Designing a minibinder against an MgsA domain protein

The target is the MgsA AAA+ ATPase C-terminal domain-containing protein from Biomphalaria glabrata.

Target sequence: MRGSDASAALYWMTRMLEGGENPLFIARRLVIFASEDIGLADPAALNLAVATHQACQFIGMPECNLNLAHCVIYLARAPKSTEVLQALQAARKCVQSHQGALPPVPLHLRNAPNKFLKNLGNDLL

Starting binder: MSYRELPPEERRRLRMEAYDDGFRYHLSGGEETRRRAIAEHRRRGDLERFREALREALEEARR

Co-folded model of the target and the binder:
Amino acid sequence: MRGSDASAALYWMTRMLEGGENPLFIARRLVIFASEDIGLADPAALNLAVATHQACQFIGMPECNLNLAHCVIYLARAPKSTEVLQALQAARKCVQSHQGALPPVPLHLRNAPNKFLKNLGNDLL
Amino acid sequence: MSYRELPPEERRRLRMEAYDDGFRYHLSGGEETRRRAIAEHRRRGDLERFREALREALEEARR
Repeated sequence: MRGSDASAALYWMTRMLEGGENPLFIARRLVIFASEDIGLADPAALNLAVATHQACQFIGMPECNLNLAHCVIYLARAPKSTEVLQALQAARKCVQSHQGALPPVPLHLRNAPNKFLKNLGNDLL
Repeated sequence: MSYRELPPEERRRLRMEAYDDGFRYHLSGGEETRRRAIAEHRRRGDLERFREALREALEEARR
């Protein structure tokens, strides 16, 4: 397999748009991609992707296709790192492992900062 | 049911998913993106129909 290809990515994006795909669906994928696949390798990527999503909301089709193309080219050519995704996955595994293995926290160990919480069940178990 | 036997709306949806796969694959340059797409379609039970839609989309691209 080869690295990213901005021209090919634009081709497939164009097929989606011609087929009636919502440009905000594409913009949403670009925002996610900017963190998931680029992350800290190019910190500007997320800012561009969010600005692109906003531009699509303000302008709409067909003109926002240029905003999308701009973002696609930038992201396709950016250096890539999945370290943010990997760190998030590891943290989620850690939390899920503890939740699945641990008994429920007894009520008296929970914070019950107000009357509403006490009335709902902050009485003794 | 094979791809060709699907109602037109379902064939269109699979074709749009094939376009999306091409889009994401070429954005990332990533084998991981392809693996995730395959795993999802295998879980859904429509992997072969997805492959047919993808094959058709690739043939269009060559024209």

All structures and binding outcomes here are computed predictions, not measurements.

What happens with Y19M and G22Q in the binder's first helix and A57I in its third? This mutant is predicted to improve binding and becomes the baseline, the design that later mutants build on and are compared with. M19 lies against target W12, R15 and M16 as the tyrosine did, without its hydrogen bond to R15. Q22 rests on target W12, which glycine hardly reached, and I57 brings a larger side chain to the same ring. Better burial of W12 may explain the gain, though no single mutation can be credited.

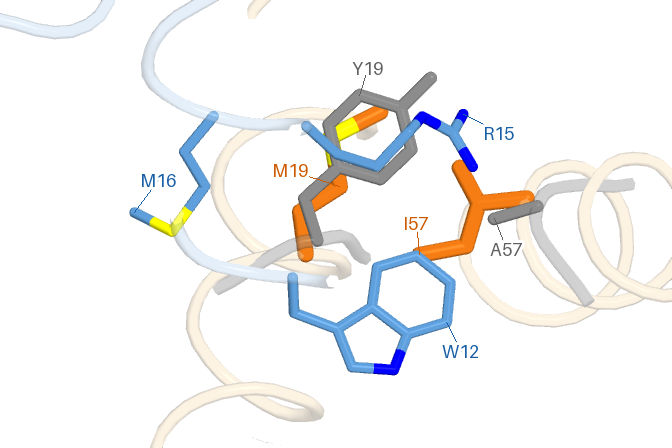
Y19M and A57I beside target W12, R15 and M16, with old side chains in gray, new ones in orange and target residues in blue. Only one of the repeated predictions is pictured each time, with dashes for its possible hydrogen bonds; the text follows the consensus of the predictions, so the two can differ.

How do D20K and L27V, both in the first helix, fare? Predicted binding is about the same, so the baseline stays. K20 trades the aspartate's salt bridge to target R29 for one to target E21. The shorter V27 keeps target F33 and L75, loses V72 and A76, and adds a backbone hydrogen bond to K80. Binder R24 also pairs with target E36, and the gains and losses may cancel.

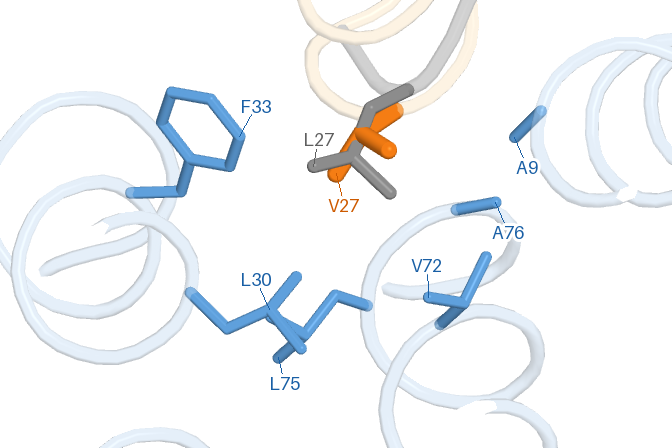
L27V among target F33, V72, L75 and A76.

What do F23M and L27E do in the same helix? They bring a large predicted loss. In the baseline, F23 sits among target A9, M13, M16, I26, L30 and V72, while L27 covers the neighboring nonpolar patch. The model cannot place the mutant reliably, but removing the ring and putting a charge against that patch probably both carry a cost.

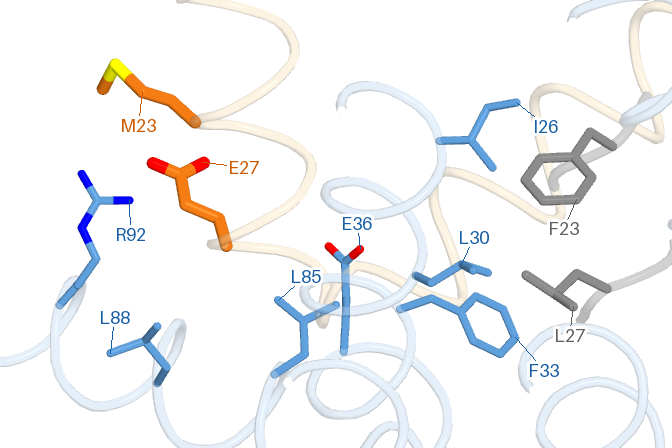
F23M and L27E overlaid on the baseline pose, with target I26, L30, F33 and E36.

And if the first helix takes F23P, R24M and L27V? The mutant is far less likely to bind, by the model, and its position on the target is uncertain. L27V was tolerated alongside D20K, which points toward the other mutations. Proline removes the buried ring and, lacking a backbone amide hydrogen, tends to disrupt a helix.

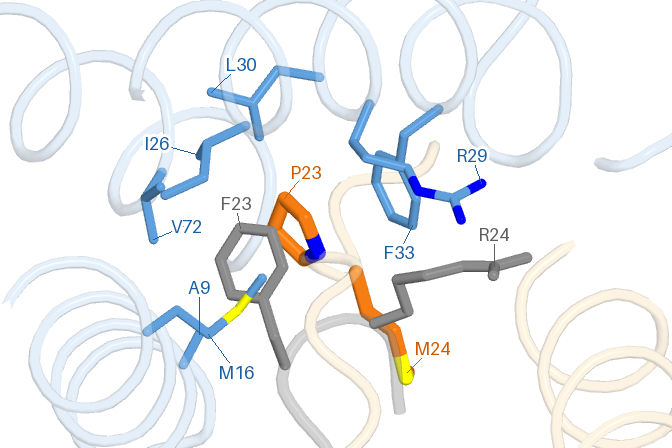
F23P and R24M overlaid on the baseline pose, near target M16, I26, R29 and F33.

What follows from D20Q, S28M and I57T? Together they are predicted to impair binding. M28 reaches beyond the serine's partner, target F33, to D37, I38, L75 and K80, and binder R24 gains salt bridges to target E36 and D37. However, Q20 gives up the bridge to target R29, and T57 sets a smaller, more polar group against target W12, perhaps shielding it less well. Added contacts do not guarantee a predicted gain.

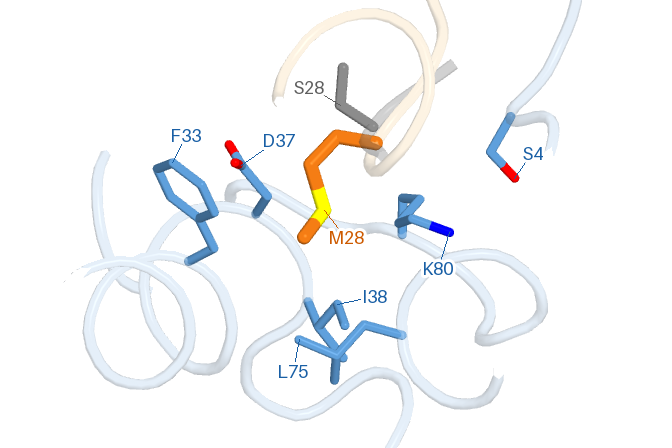
S28M with target F33, D37, I38, L75 and K80.

How does the first helix respond to M16V and L27F? The pair is predicted to diminish binding. Binder M16 lay across target M16, G19 and E21, whereas valine meets F25 instead. F27 picks up target A9 and L30 but leaves V72. Losing the methionine's reach may hurt, or the rigid ring may fit less well than leucine.

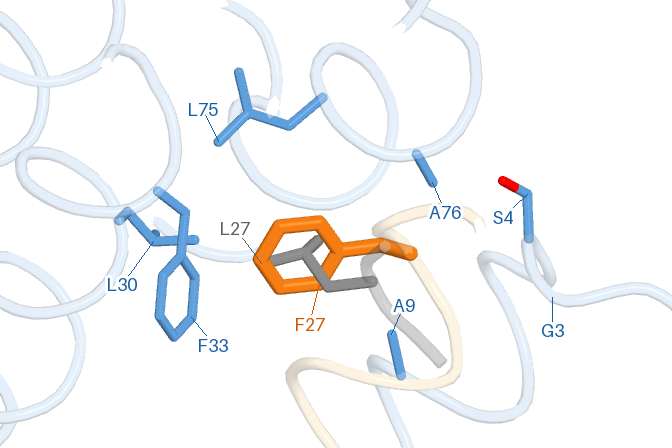
L27F beside target A9, L30, F33, L75 and A76.

What about D20A in the first helix with E40K in the second? This is a predicted gain, and both mutations join the baseline. A20 keeps touching target M16 but drops F25 and the salt bridge to R29. Binder R24 no longer sits near the like charge of target R29, and now lies on F33 and pairs with E36 and D37. That looks favorable, but the same bridges appeared in the previous two mutants, so they are not enough alone. K40, like the glutamate before it, has no lasting target contact, though its charge could act at a distance.

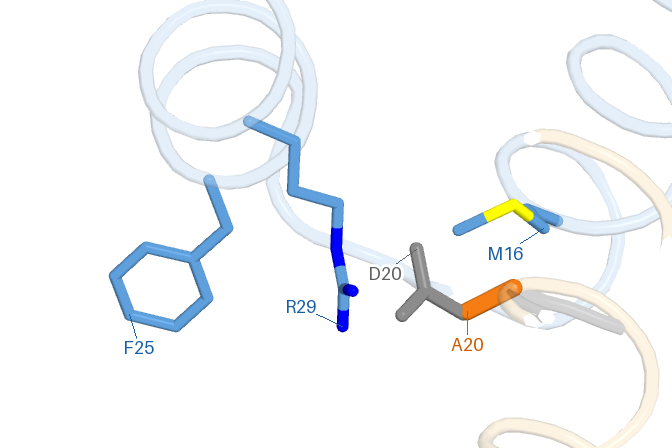
D20A with target M16, F25 and R29.

Where do M16Y and A20Q lead? By the model, this mutant is less likely to bind. Y16 hydrogen bonds to the backbone of target G19 but loses the methionine's contacts with target M16 and E21. Q20 touches target M16 just as alanine did. Flexible methionine may follow this surface better than either tyrosine or valine.

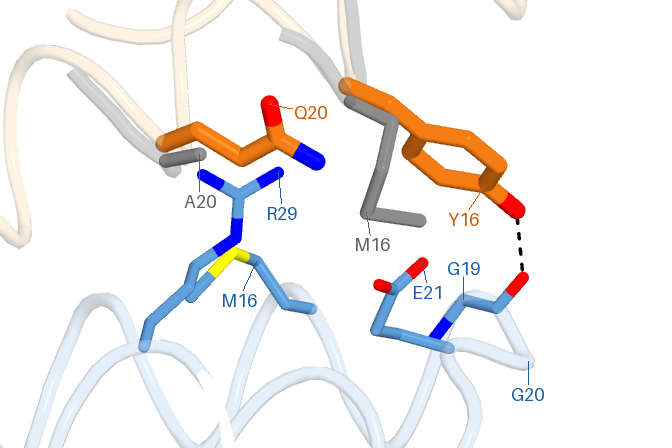
M16Y and A20Q near target M16, G19, E21 and R29.

What comes of A20L and F23Y, with E31Y in the loop after the first helix? Predicted binding falls sharply, and no dependable bound arrangement emerges. Tyrosine adds only a hydroxyl to F23, but that polar group would enter a nonpolar pocket, a plausible penalty. Extra bulk at binder position 20 could also contribute, while E31 had no stable target contact to lose.

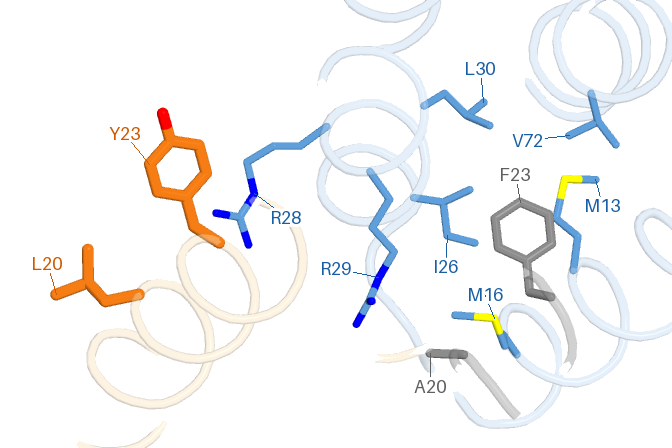
F23Y and A20L overlaid on the baseline pose, among target M13, M16, I26, R29 and L30.

How do Q22F and R24H affect the design? They are predicted to impair binding severely. F22 still lies on target W12. The shorter, mostly neutral H24 rests against target R29, giving up the arginine's contact with F33 and its salt bridges to E36 and D37. Leaving that acidic patch is a likely cost, though the bulk of F22 may matter too.

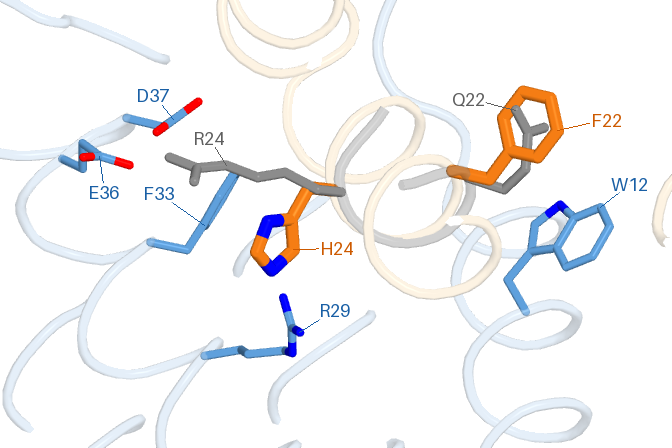
R24H and Q22F with target W12, R29, F33, E36 and D37.

What if M16E and L27Q are combined with E60N in the third helix? The result is a large predicted loss, with no trustworthy placement of the binder. Polar side chains replace the methionine beside target M16 and the leucine on target A9, F33, V72 and A76. Neutral N60 also cannot keep the glutamate's salt bridge to target R15. Any of these could contribute.

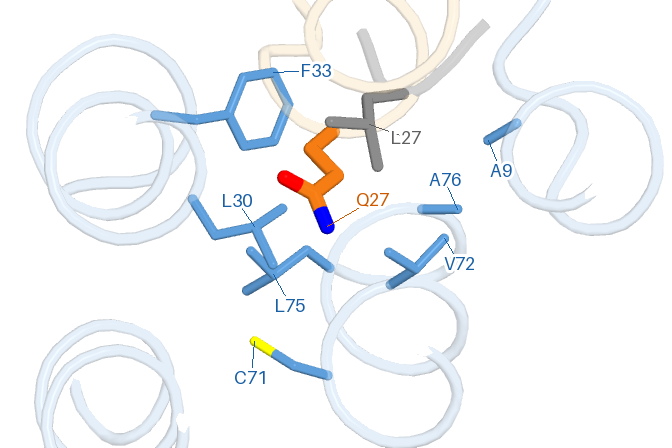
L27Q overlaid on the baseline pose, beside target A9, F33, V72 and A76.

What is the effect of R15H, Q22N and I57W? The model makes this mutant much less likely to bind. H15 removes a close approach between binder R15 and target R15, N22 stays on target W12, and W57 extends from W12 to target M16. Meanwhile, binder M19 loses target W12, and binder M16 loses target M16 and G19. The bulky tryptophan may displace neighbors that already fit well.

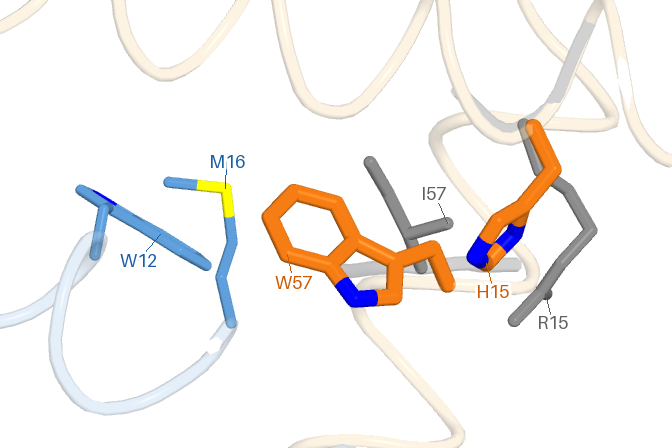
I57W and R15H near target W12 and M16, with the old binder overlaid on the new pose.

How do F23Q in the first helix and A61Q in the third compare with the baseline? They are predicted to diminish binding. Q23 hydrogen bonds to the backbone of target A9 and still touches A9 and M16, but leaves M13, I26, L30 and V72. Q61 keeps target Y11 and loses W12. A hydrogen bond seems a poor exchange for so much nonpolar contact.

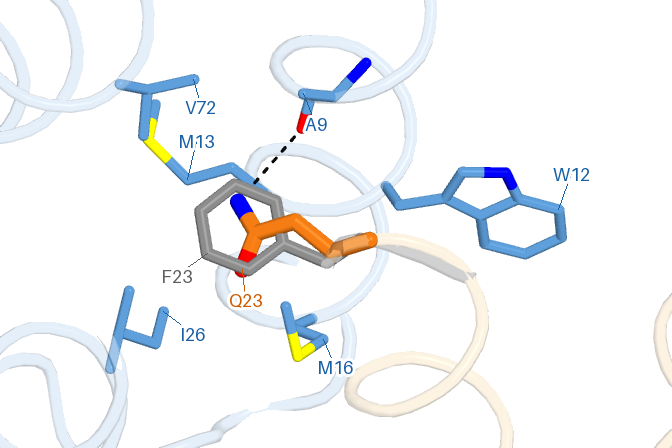
F23Q among target A9, M13, M16, I26 and V72, with the old binder overlaid on the new pose.

What does pairing F23V with L27Q bring? It brings a steep predicted loss, and the model settles on no clear complex. Valine is nonpolar but probably too short to fill the phenylalanine's pocket, while glutamine puts an amide where leucine covered target F33 and V72. Their separate effects cannot be told apart.

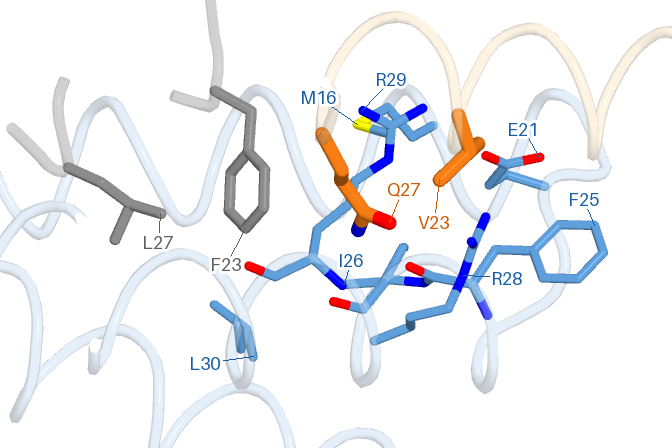
L27Q and F23V overlaid on the baseline pose, with target M16, F25, I26 and L30.

What happens when the first helix carries M19W and R24K? Binding is predicted to diminish greatly. W19 keeps the methionine's partners, target W12, R15 and M16, and adds G19. K24 retains the arginine's contact with target F33 and its bridges to E36 and D37. The contacts do not explain this loss.

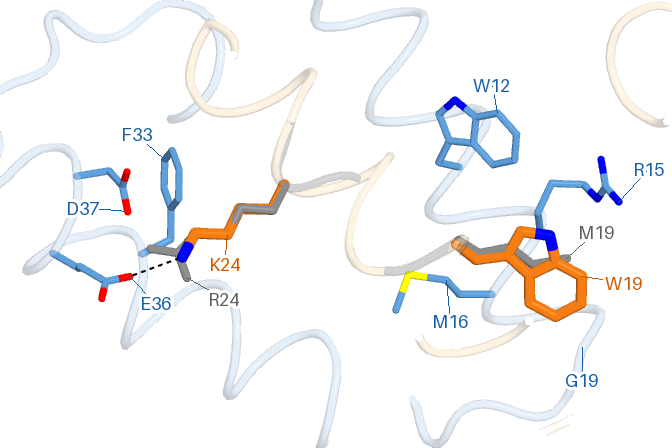
M19W and R24K with target W12, R15, M16, F33, E36 and D37.

How does the combination of M19Y, Q22E and S28M turn out? It is far less likely to bind, by the model. Y19 recovers its hydrogen bond to target R15, E22 stays on target W12, and M28 again spreads from target F33 toward K80. Binder L27 loses a backbone hydrogen bond to that lysine. Partly burying a charge against W12 may be costly, but the contacts offer no clear cause.

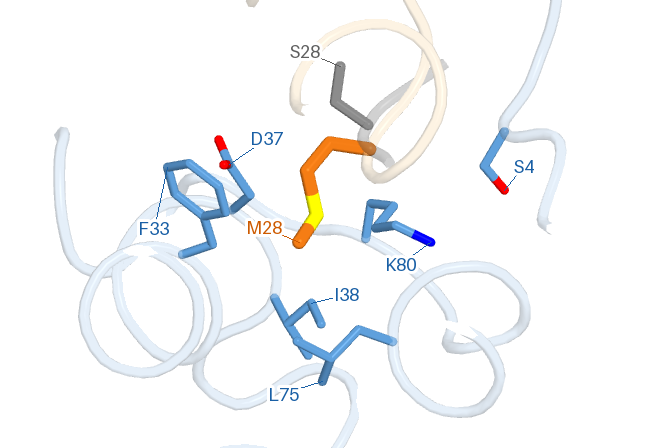
S28M beside target F33, D37, I38, L75 and K80.

What do M19D and E60Y do together? They are predicted to impair binding heavily. D19 forms a salt bridge to target R15 but loses target M16, while Y60 gives up the glutamate's bridge and only grazes R15. Binder M16 also slips off target M16 and G19. In effect, the salt bridge moves to a site where nonpolar contact seems more valuable.

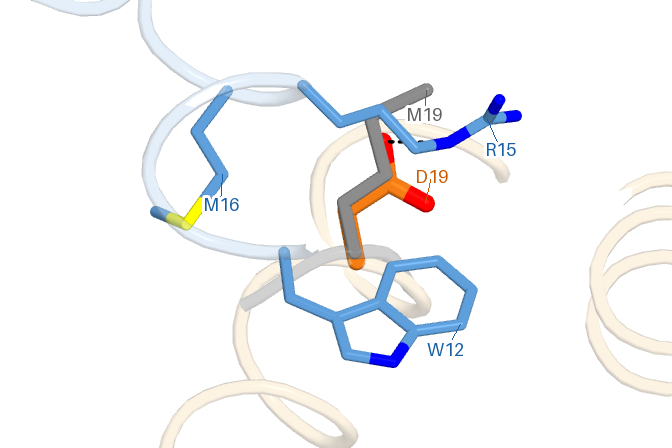
M19D with target W12, R15 and M16.

And what of M19Y, H26F and I57Y? They give a large predicted loss and leave the binder's placement unresolved. In the baseline, H26 lies against target A8 and A9 in the binder's first helix, and its backbone hydrogen bonds to that of target D5. Phenylalanine could in principle keep that bond, so crowding, here or from the tyrosines around target W12, is a possible explanation.

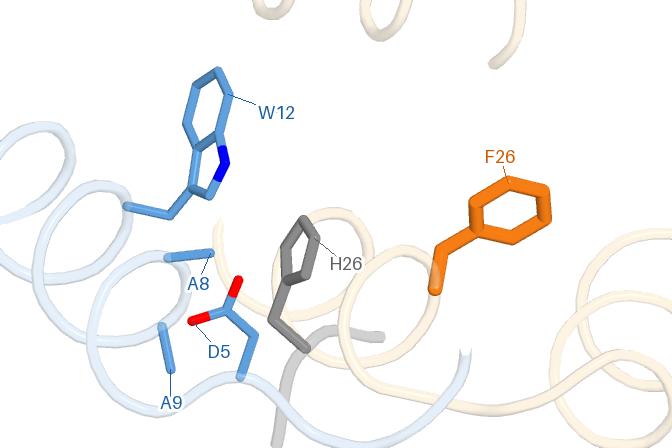
H26F overlaid on the baseline pose, near target D5, A8, A9 and W12.

How do D21M and S28E, both in the first helix, fare? They are predicted to boost binding and are carried into the baseline. Neither aspartate nor methionine at binder position 21 holds a target contact. E28 loses the serine's contact with target F33 and sits near the like charge of target D37. The contacts do not account for the gain, although both new residues generally favor helices more than the old ones and might steady the binder.

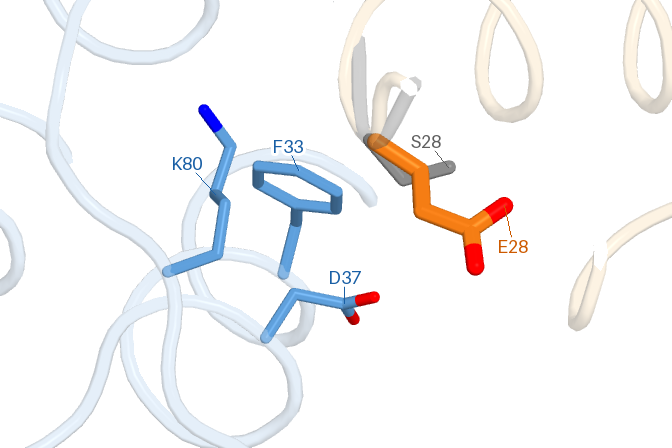
S28E with target F33, D37 and K80.

That mutant is the best design overall. It carries Y19M, D20A, D21M, G22Q, S28E, E40K and A57I and is, by the model, far more likely to bind than the starting design, with a confidently predicted interface.

Final binder: MSYRELPPEERRRLRMEAMAMQFRYHLEGGEETRRRAIAKHRRRGDLERFREALREILEEARR

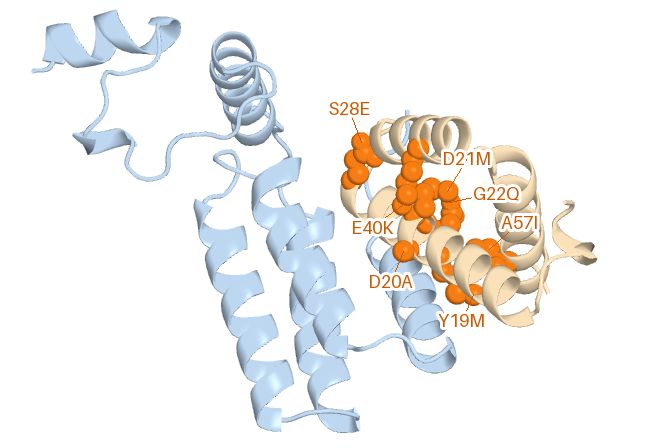
The final complex, with the target in pale blue, the binder in pale orange and side chains that differ from the start as orange spheres.

Against this target, the predictions favor a helix with a nonpolar center: phenylalanine at binder position 23 for the pocket around target M13, I26 and L30, and a midsized aliphatic residue at 27 for the patch around target F33. Leucine serves there, and valine is tolerated in one pairing. Around target W12 and M16, they favor flexible methionines at binder positions 16 and 19, small alanines at 20 and 61, glutamine at 22 and isoleucine at 57.

At the edges, the favored design pairs binder R24 with target E36 and D37, binder R36 with target E36, and binder E60 with target R15. Binder H26 hydrogen bonds to target D5 through the backbone, as binder Y25 and G30 do to target R2. Binder M21 and E28 are favored together, for reasons the interface does not reveal.

The predictions argue against replacing binder F23, putting polar groups at 27, exchanging R24 even for lysine, or adding large aromatic rings at 19, 22 and 57. Every mutant combines mutations, so these preferences are inferences, but they suggest preserving the nonpolar fit before reaching for extra contacts.